A binder to this site on 30S ribosomal protein S6 faced a mixed chemical problem: covering a β-sheet face where aliphatic and aromatic side chains lay among charged ones, while also fitting the loops at its edges. No binder described here was made or assayed, and all structures and binding effects are predictions.

Target sequence: MRKEYEMVFIVKPIEKKQFEVAIQKIENIITDNGDDIKVTERWGKKHIAYQINGFNEGLFAFIIFQAEDKTVKNLEKMINHTDEIIQNMIIRKEMESSKQLYRLK

Starting antibody Fv: VH: EVQLVESGGGLVKPGGSLRLSCAASGYNFSYYFMHWVRQAPGKGLEWIGYILPKLGLIHYNEKFKTRFTISVDKAKNSAYLQMNSLRAEDTAVYYCTRARLHRTPLDYWGQGTLVTVSS VL: DIQMTQSPSSLSASVGDRVTITCRASEDIENYLAWYQQKPGKVPKLLIYDASKLRTGVPSRFSGTGSGTDYTLTISSLQPEDVATYFCQQYISQPFTFGQGTKLEIK

Residues were numbered sequentially along each chain, not by an antibody convention. At the start, heavy CDR-H2 spanned the surface from target M89 to the target loop carrying A49 and Y50. Heavy CDR-H3 lay over target E6, F62 and I91, and the light chain met target K93, M95 and E96.

In trial 1, the predicted affinity of the heavy Y31N/L55V variant came out behind that of the starting design. Heavy Y31 had rested on target M89 and I91, which asparagine only grazed. Heavy L55 had covered target V8, I10, Q87, N88 and M89, whereas valine kept only Q87 and added a backbone hydrogen bond to target Y50. Reduced nonpolar burial was a plausible cause.

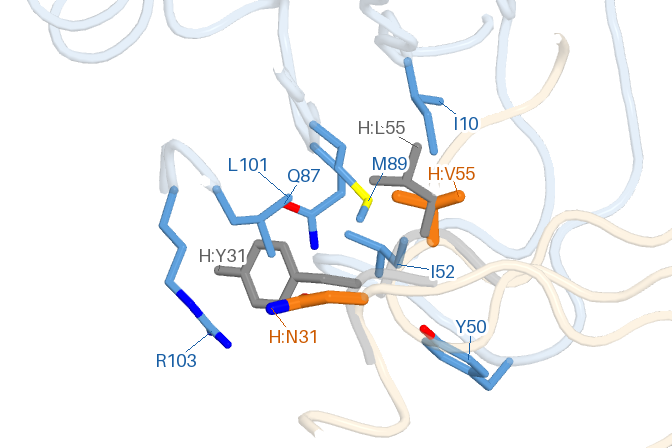
Heavy Y31N/L55V near target I10, Y50, Q87 and M89, with old side chains gray, new ones orange and target residues blue. The close-ups each come from a single predicted structure, whose polar contacts are dashed; a bond that most other predictions lack is treated as absent in the text.

In trial 2, heavy P53G/G56D made predicted binding far weaker. Both CDR-H2 residues had hydrogen-bonded through their backbones to target Y50, and heavy G56 also to the backbone of target A49. The variant could not be placed reliably, so a disturbed loop shape, plausible when proline and glycine are replaced, remained conjecture.

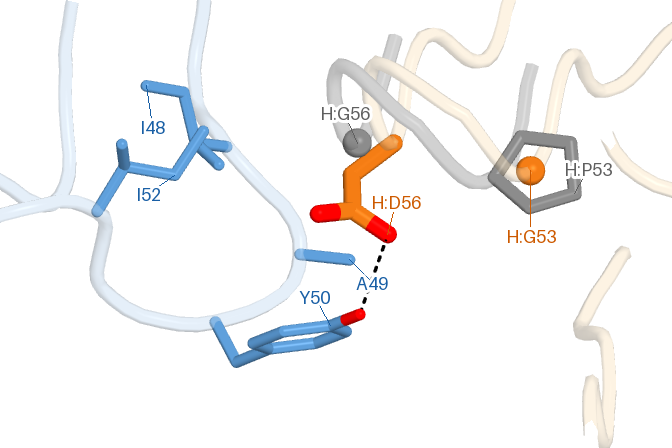
Heavy P53G/G56D beside target I48, A49, Y50 and I52.

As modelled in trial 3, heavy K54Y/L57V appeared to leave the antibody far worse at binding. In CDR-H2, heavy K54 had lain against target M89, and heavy L57 against target W43, K46 and F60. No dependable bound geometry emerged to show which substitution was responsible.

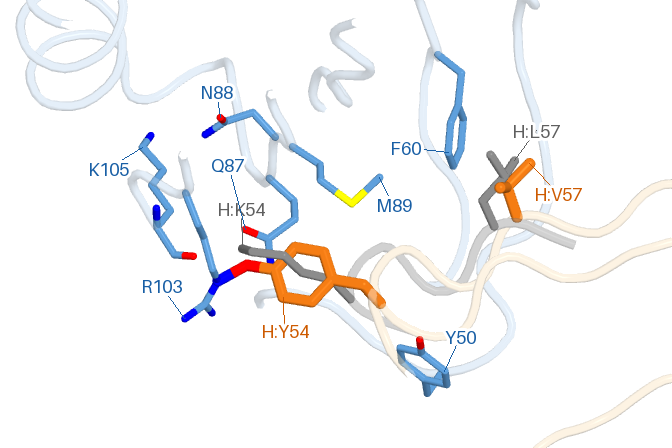
Heavy K54Y/L57V with target Y50, F60, Q87 and M89.

Heavy L101S/P105R, in trial 4, had essentially no computed effect on binding and was not kept. In CDR-H3, serine exchanged leucine's packing against target E6, I91 and K93 for a hydrogen bond to E6, while arginine gave up proline's contact with target M95. The antibody shifted its seating, perhaps offsetting these losses.

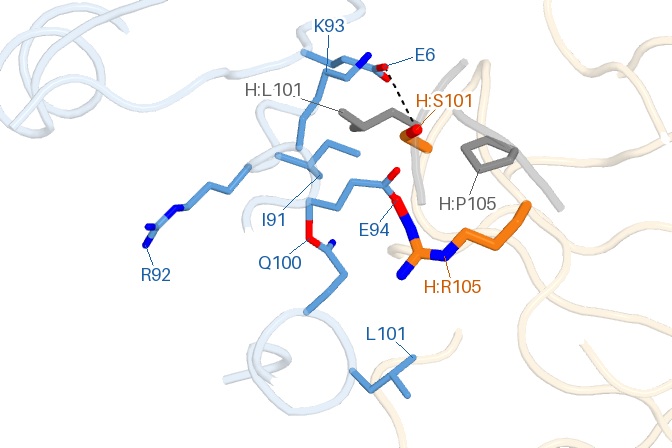
Heavy L101S/P105R with target E6, I91, K93 and E94.

In the heavy L52T/H102V variant of trial 5, the predicted interaction was greatly strengthened, and this became the best design so far. Threonine lost leucine's contact with target M89. Valine, like histidine, lay against target W43 and F62 and bonded through its backbone to target E6, while neighboring heavy R103 gained a backbone bond to target K93. A compact nonpolar group may have suited the aromatic patch, but the trial did not separate the two substitutions.

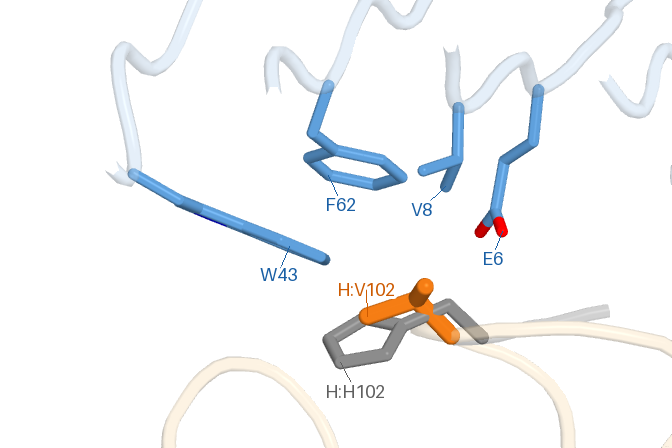
Heavy H102V with target E6, V8, W43 and F62.

In trial 6, the modelled affinity of heavy Y32V/G56Y fell behind that of the best design so far. In CDR-H1, valine forfeited a hydrogen bond to target Q100. The new tyrosine kept glycine's backbone bond and spread over target I48, A49, Y50 and I52, but heavy P53 and K74 lost their contacts with Y50. The added bulk seemed to displace existing interactions.

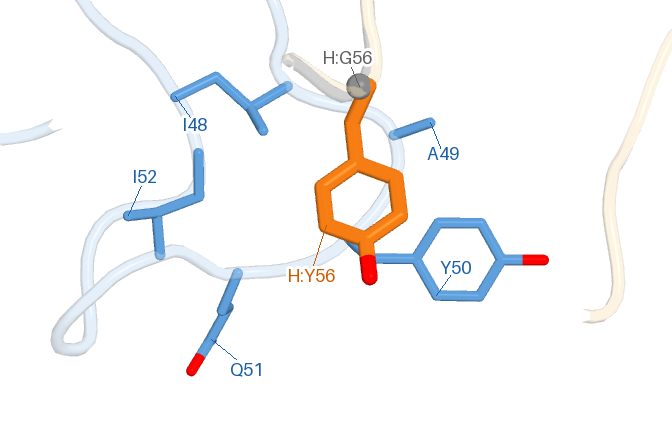
Heavy G56Y beside the target loop from I48 to I52.

In trial 7, heavy R100I alone made computed binding much weaker. This CDR-H3 arginine had leaned on target I91 and hydrogen-bonded to the backbone of target R92 and E94. Isoleucine, lacking side-chain donors, settled against target M95 instead. New light-chain salt bridges to target K93 and E96 evidently did not compensate.

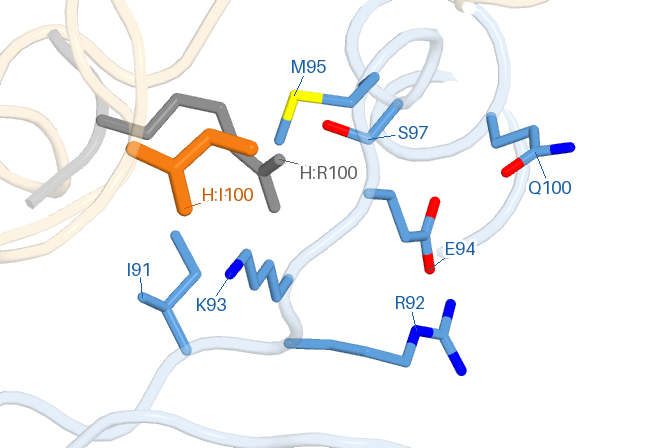
Heavy R100I with target I91, R92, E94 and M95.

In the model of trial 8, heavy Y32N/P53N left the antibody about as good a binder as before, and was not retained. Heavy N32 lost tyrosine's bond to target Q100, while heavy N53 preserved proline's backbone bond to target Y50 and added packing there. These and other nearby changes may have cancelled.

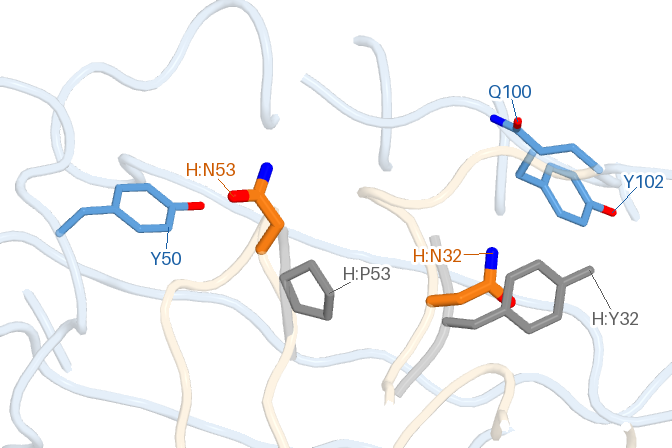
Heavy Y32N/P53N with target Y50, Q100 and Y102.

Heavy Y31K, in trial 9, was predicted to be favorable and was carried forward. In the best design so far, this CDR-H1 tyrosine had met target Y102 through packing and a backbone hydrogen bond. Lysine merely brushed target M89, and light T56 gained contact with target S97. The contacts did not readily explain the improvement.

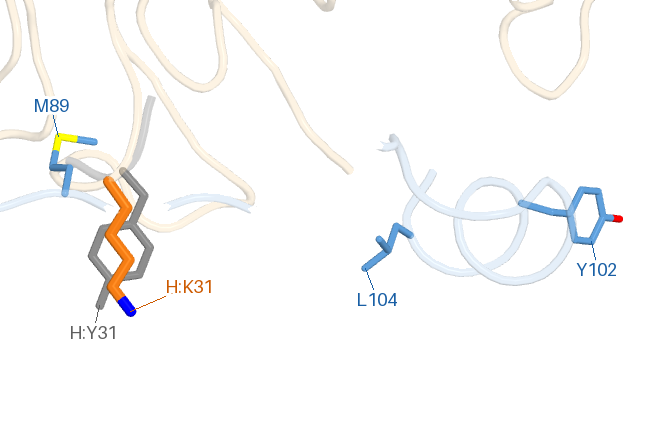
Heavy Y31K with target M89, Y102 and L104.

In the heavy G56N/D107E variant of trial 10, the modelled interaction was severely weakened. Asparagine retained the backbone bond to target A49, packed along that loop and bonded to the backbone of target Y50. Glutamate touched target M95 as aspartate had. Heavy R100, however, lost its bonds to the backbone of target K93 and E94, a possible cost of either substitution.

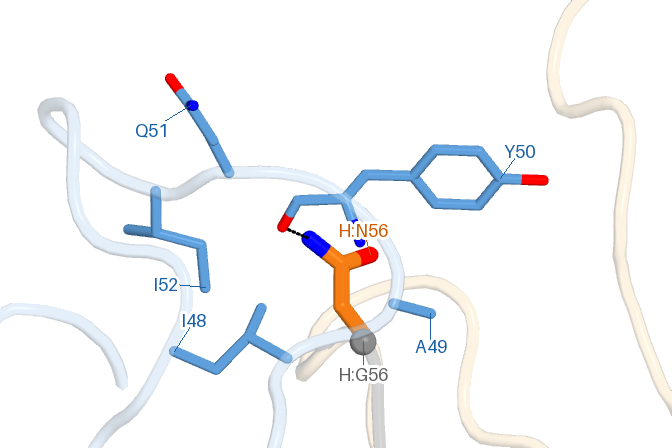
Heavy G56N with target I48, A49 and Y50.

In trial 11, the predicted affinity of heavy R103K/light Y32M came out about even with the best design so far, which stayed in place. Lysine reproduced arginine's salt bridge to target E41, its backbone bonds and its contact with target F62, though not with target I64. Either cation apparently served. Light position 32 only skimmed the target before and after.

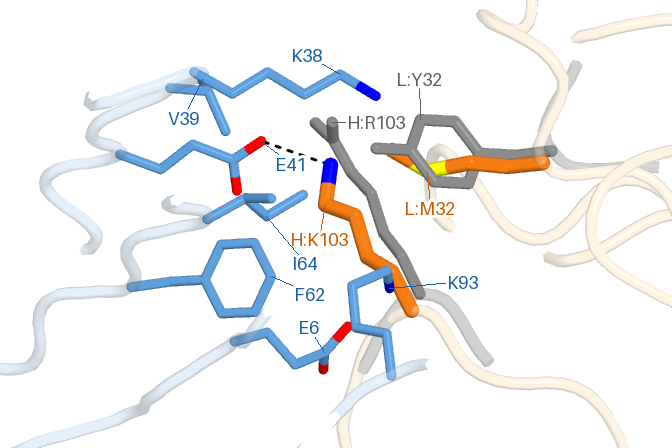
Heavy R103K/light Y32M with target E6, E41, F62 and I64.

In trial 12, heavy R100N/light Y49S made predicted binding weaker. Asparagine, probably too short, made none of arginine's bonds to the backbone of target R92, K93 and E94. Serine lost the framework tyrosine's hold on target M95, from which light L46 and R55 also withdrew. Either loss could have mattered.

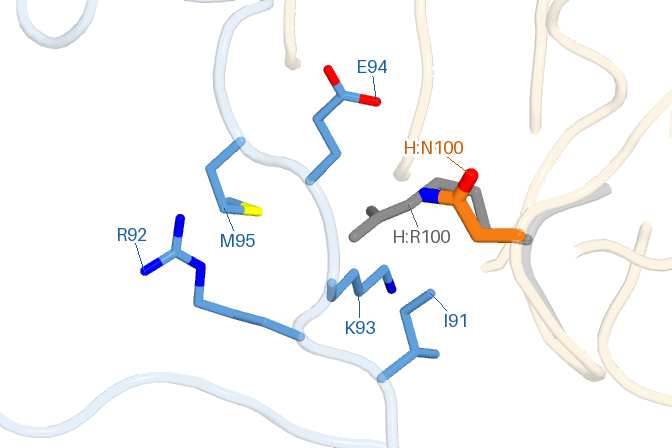
Heavy R100N beside target I91 through M95.

As modelled in trial 13, heavy K54L appeared to leave binding no better or worse, and was set aside. Leucine lay against target Q87 and M89 as lysine had, without the hydrogen bond to the backbone of target N88. Lysine's hydrocarbon stem may therefore have mattered more than its charge.

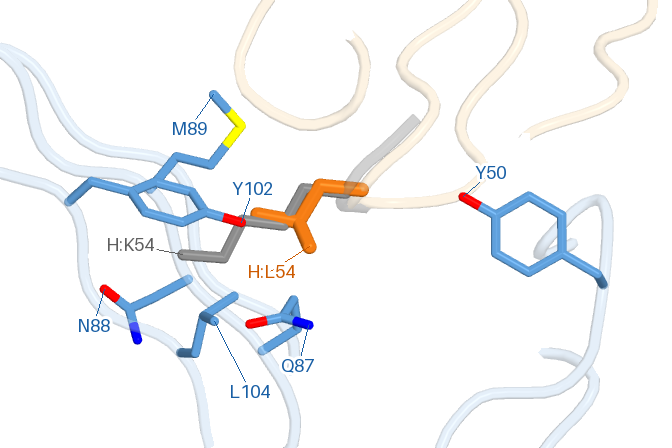
Heavy K54L with target Q87, N88 and M89.

Light R55T, in trial 14, had no appreciable predicted effect and was not adopted. The CDR-L2 arginine had rested on target M95, whereas threonine made no lasting contact, suggesting that this peripheral interaction was dispensable.

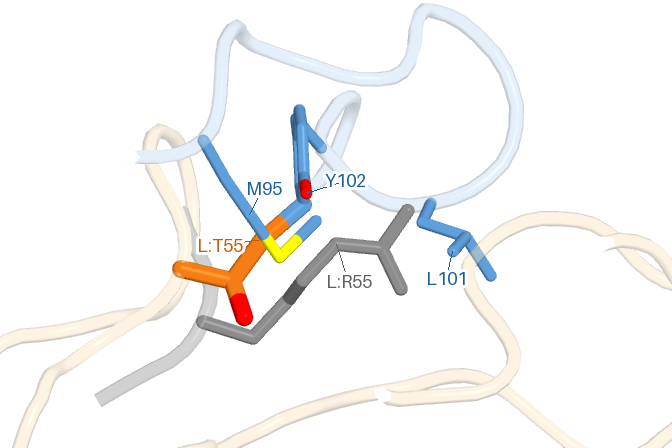
Light R55T with target M95, L101 and Y102.

In the heavy L55Y/V102L variant of trial 15, the computed interaction was greatly weakened. Heavy L55 had fitted against target V8, I10 and Q87 through M89, and heavy V102 against target W43 and F62. The larger replacements may have crowded these patches, but the bound arrangement was too uncertain to tell.

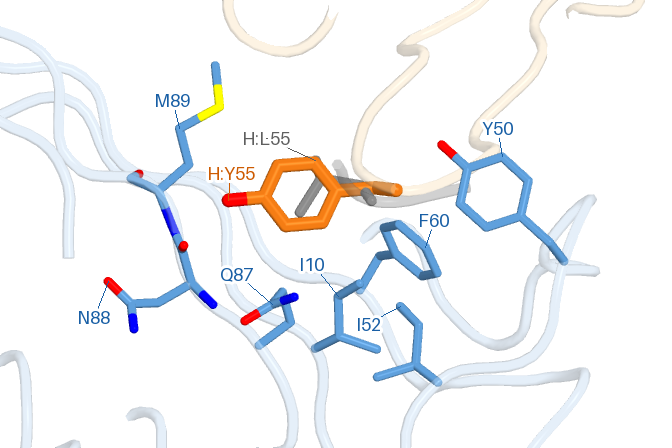
Heavy L55Y with target I10, F60, Q87 and M89.

In trial 16, the predicted affinity of heavy T52L/T104H came out ahead, making it the best design so far. The restored CDR-H2 leucine regained target M89, now also contacted by heavy K31, and heavy K54 and I58 gained backbone bonds to target Y50 and K46, although some other contacts lapsed. Heavy T104 had only grazed the target, and histidine made no persistent contact. Better seating of CDR-H2 was one possible explanation, with neither substitution isolated.

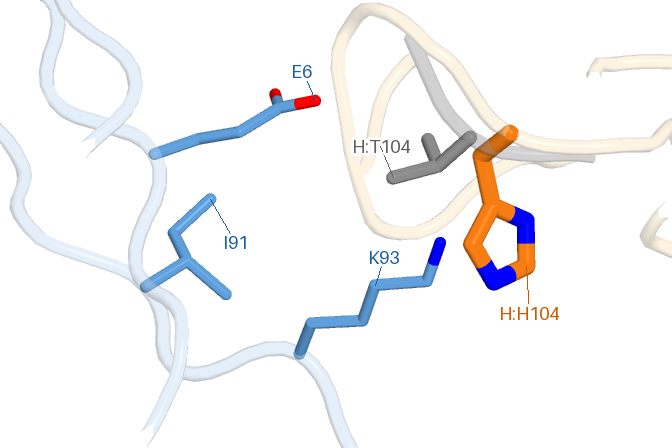
Heavy T104H with target E6, I91 and K93.

In trial 17, heavy R103G made modelled binding far weaker. Glycine lost the salt bridge to target E41, the packing against target I64 and even the backbone bond to target E6. The antibody shifted and CDR-H2 shed hydrogen bonds, suggesting that the arginine helped position the whole interface.

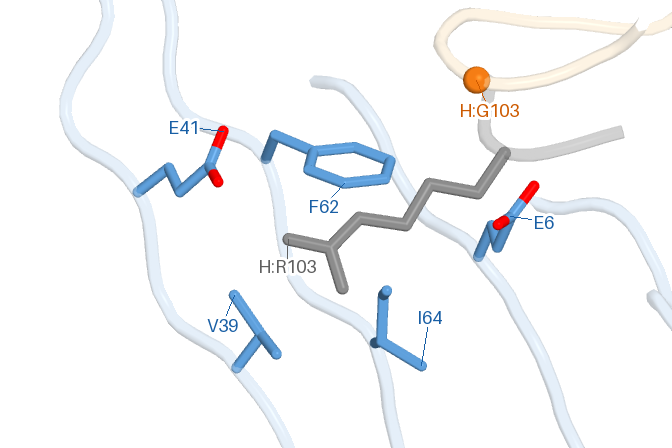
Heavy R103G with target E6, E41, F62 and I64.

In the model of trial 18, heavy L55Y/light T56Y left the antibody much worse at binding. Heavy Y55 kept leucine's contacts with target Q87 and M89 but lost target V8 and N88, and the antibody moved on the sheet. Light position 56 remained marginal, so a poorly fitting ring at heavy 55 was the likelier, though unproven, cause.

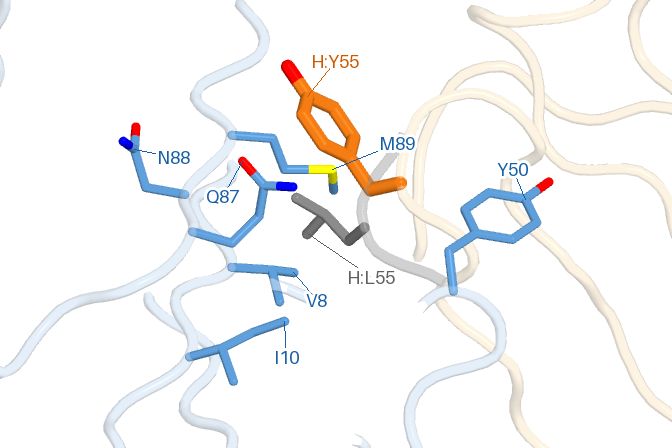
Heavy L55Y with target V8, Q87, N88 and M89.

The best design overall came from trial 16 and carried heavy Y31K/H102V/T104H, with heavy position 52 returned to leucine. It was predicted to bind far better than the starting design, through a confidently modelled interface.

Final sequence: VH: EVQLVESGGGLVKPGGSLRLSCAASGYNFSKYFMHWVRQAPGKGLEWIGYILPKLGLIHYNEKFKTRFTISVDKAKNSAYLQMNSLRAEDTAVYYCTRARLVRHPLDYWGQGTLVTVSS VL: DIQMTQSPSSLSASVGDRVTITCRASEDIENYLAWYQQKPGKVPKLLIYDASKLRTGVPSRFSGTGSGTDYTLTISSLQPEDVATYFCQQYISQPFTFGQGTKLEIK

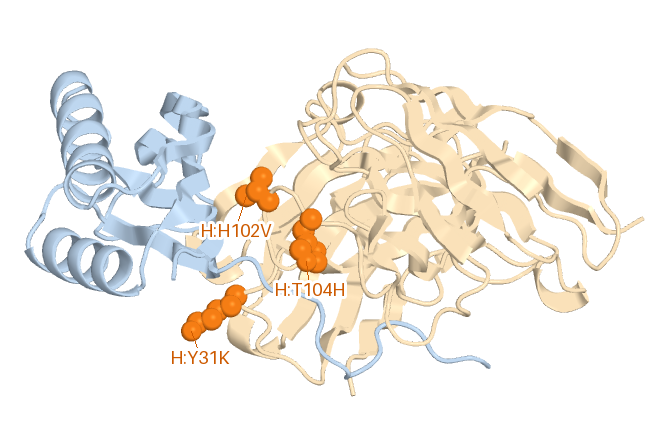
The whole final complex, with the target pale blue, the binder pale orange and the side chains that differ from the start as orange spheres.

The predictions favored an interface carried by two heavy-chain loops. In CDR-H3, they called for arginine at 100 beside target I91 and the adjoining backbone, a long cation at 103 facing target E41, and probably a compact nonpolar residue at 102 against target W43 and F62. In CDR-H2, on the evidence of paired substitutions, they favored leucine at 55 over target V8 and M89, leucine at 57 by target W43 and F60, and glycine at 56 against the backbone of target A49. Lysine was preferred to tyrosine at heavy 31, while heavy 54 accepted leucine and light 55 threonine. The changes to avoid were removing the long basic side chains at heavy 100 and 103 and, less certainly, resizing heavy L55 or giving heavy G56 a side chain, even one that added contacts.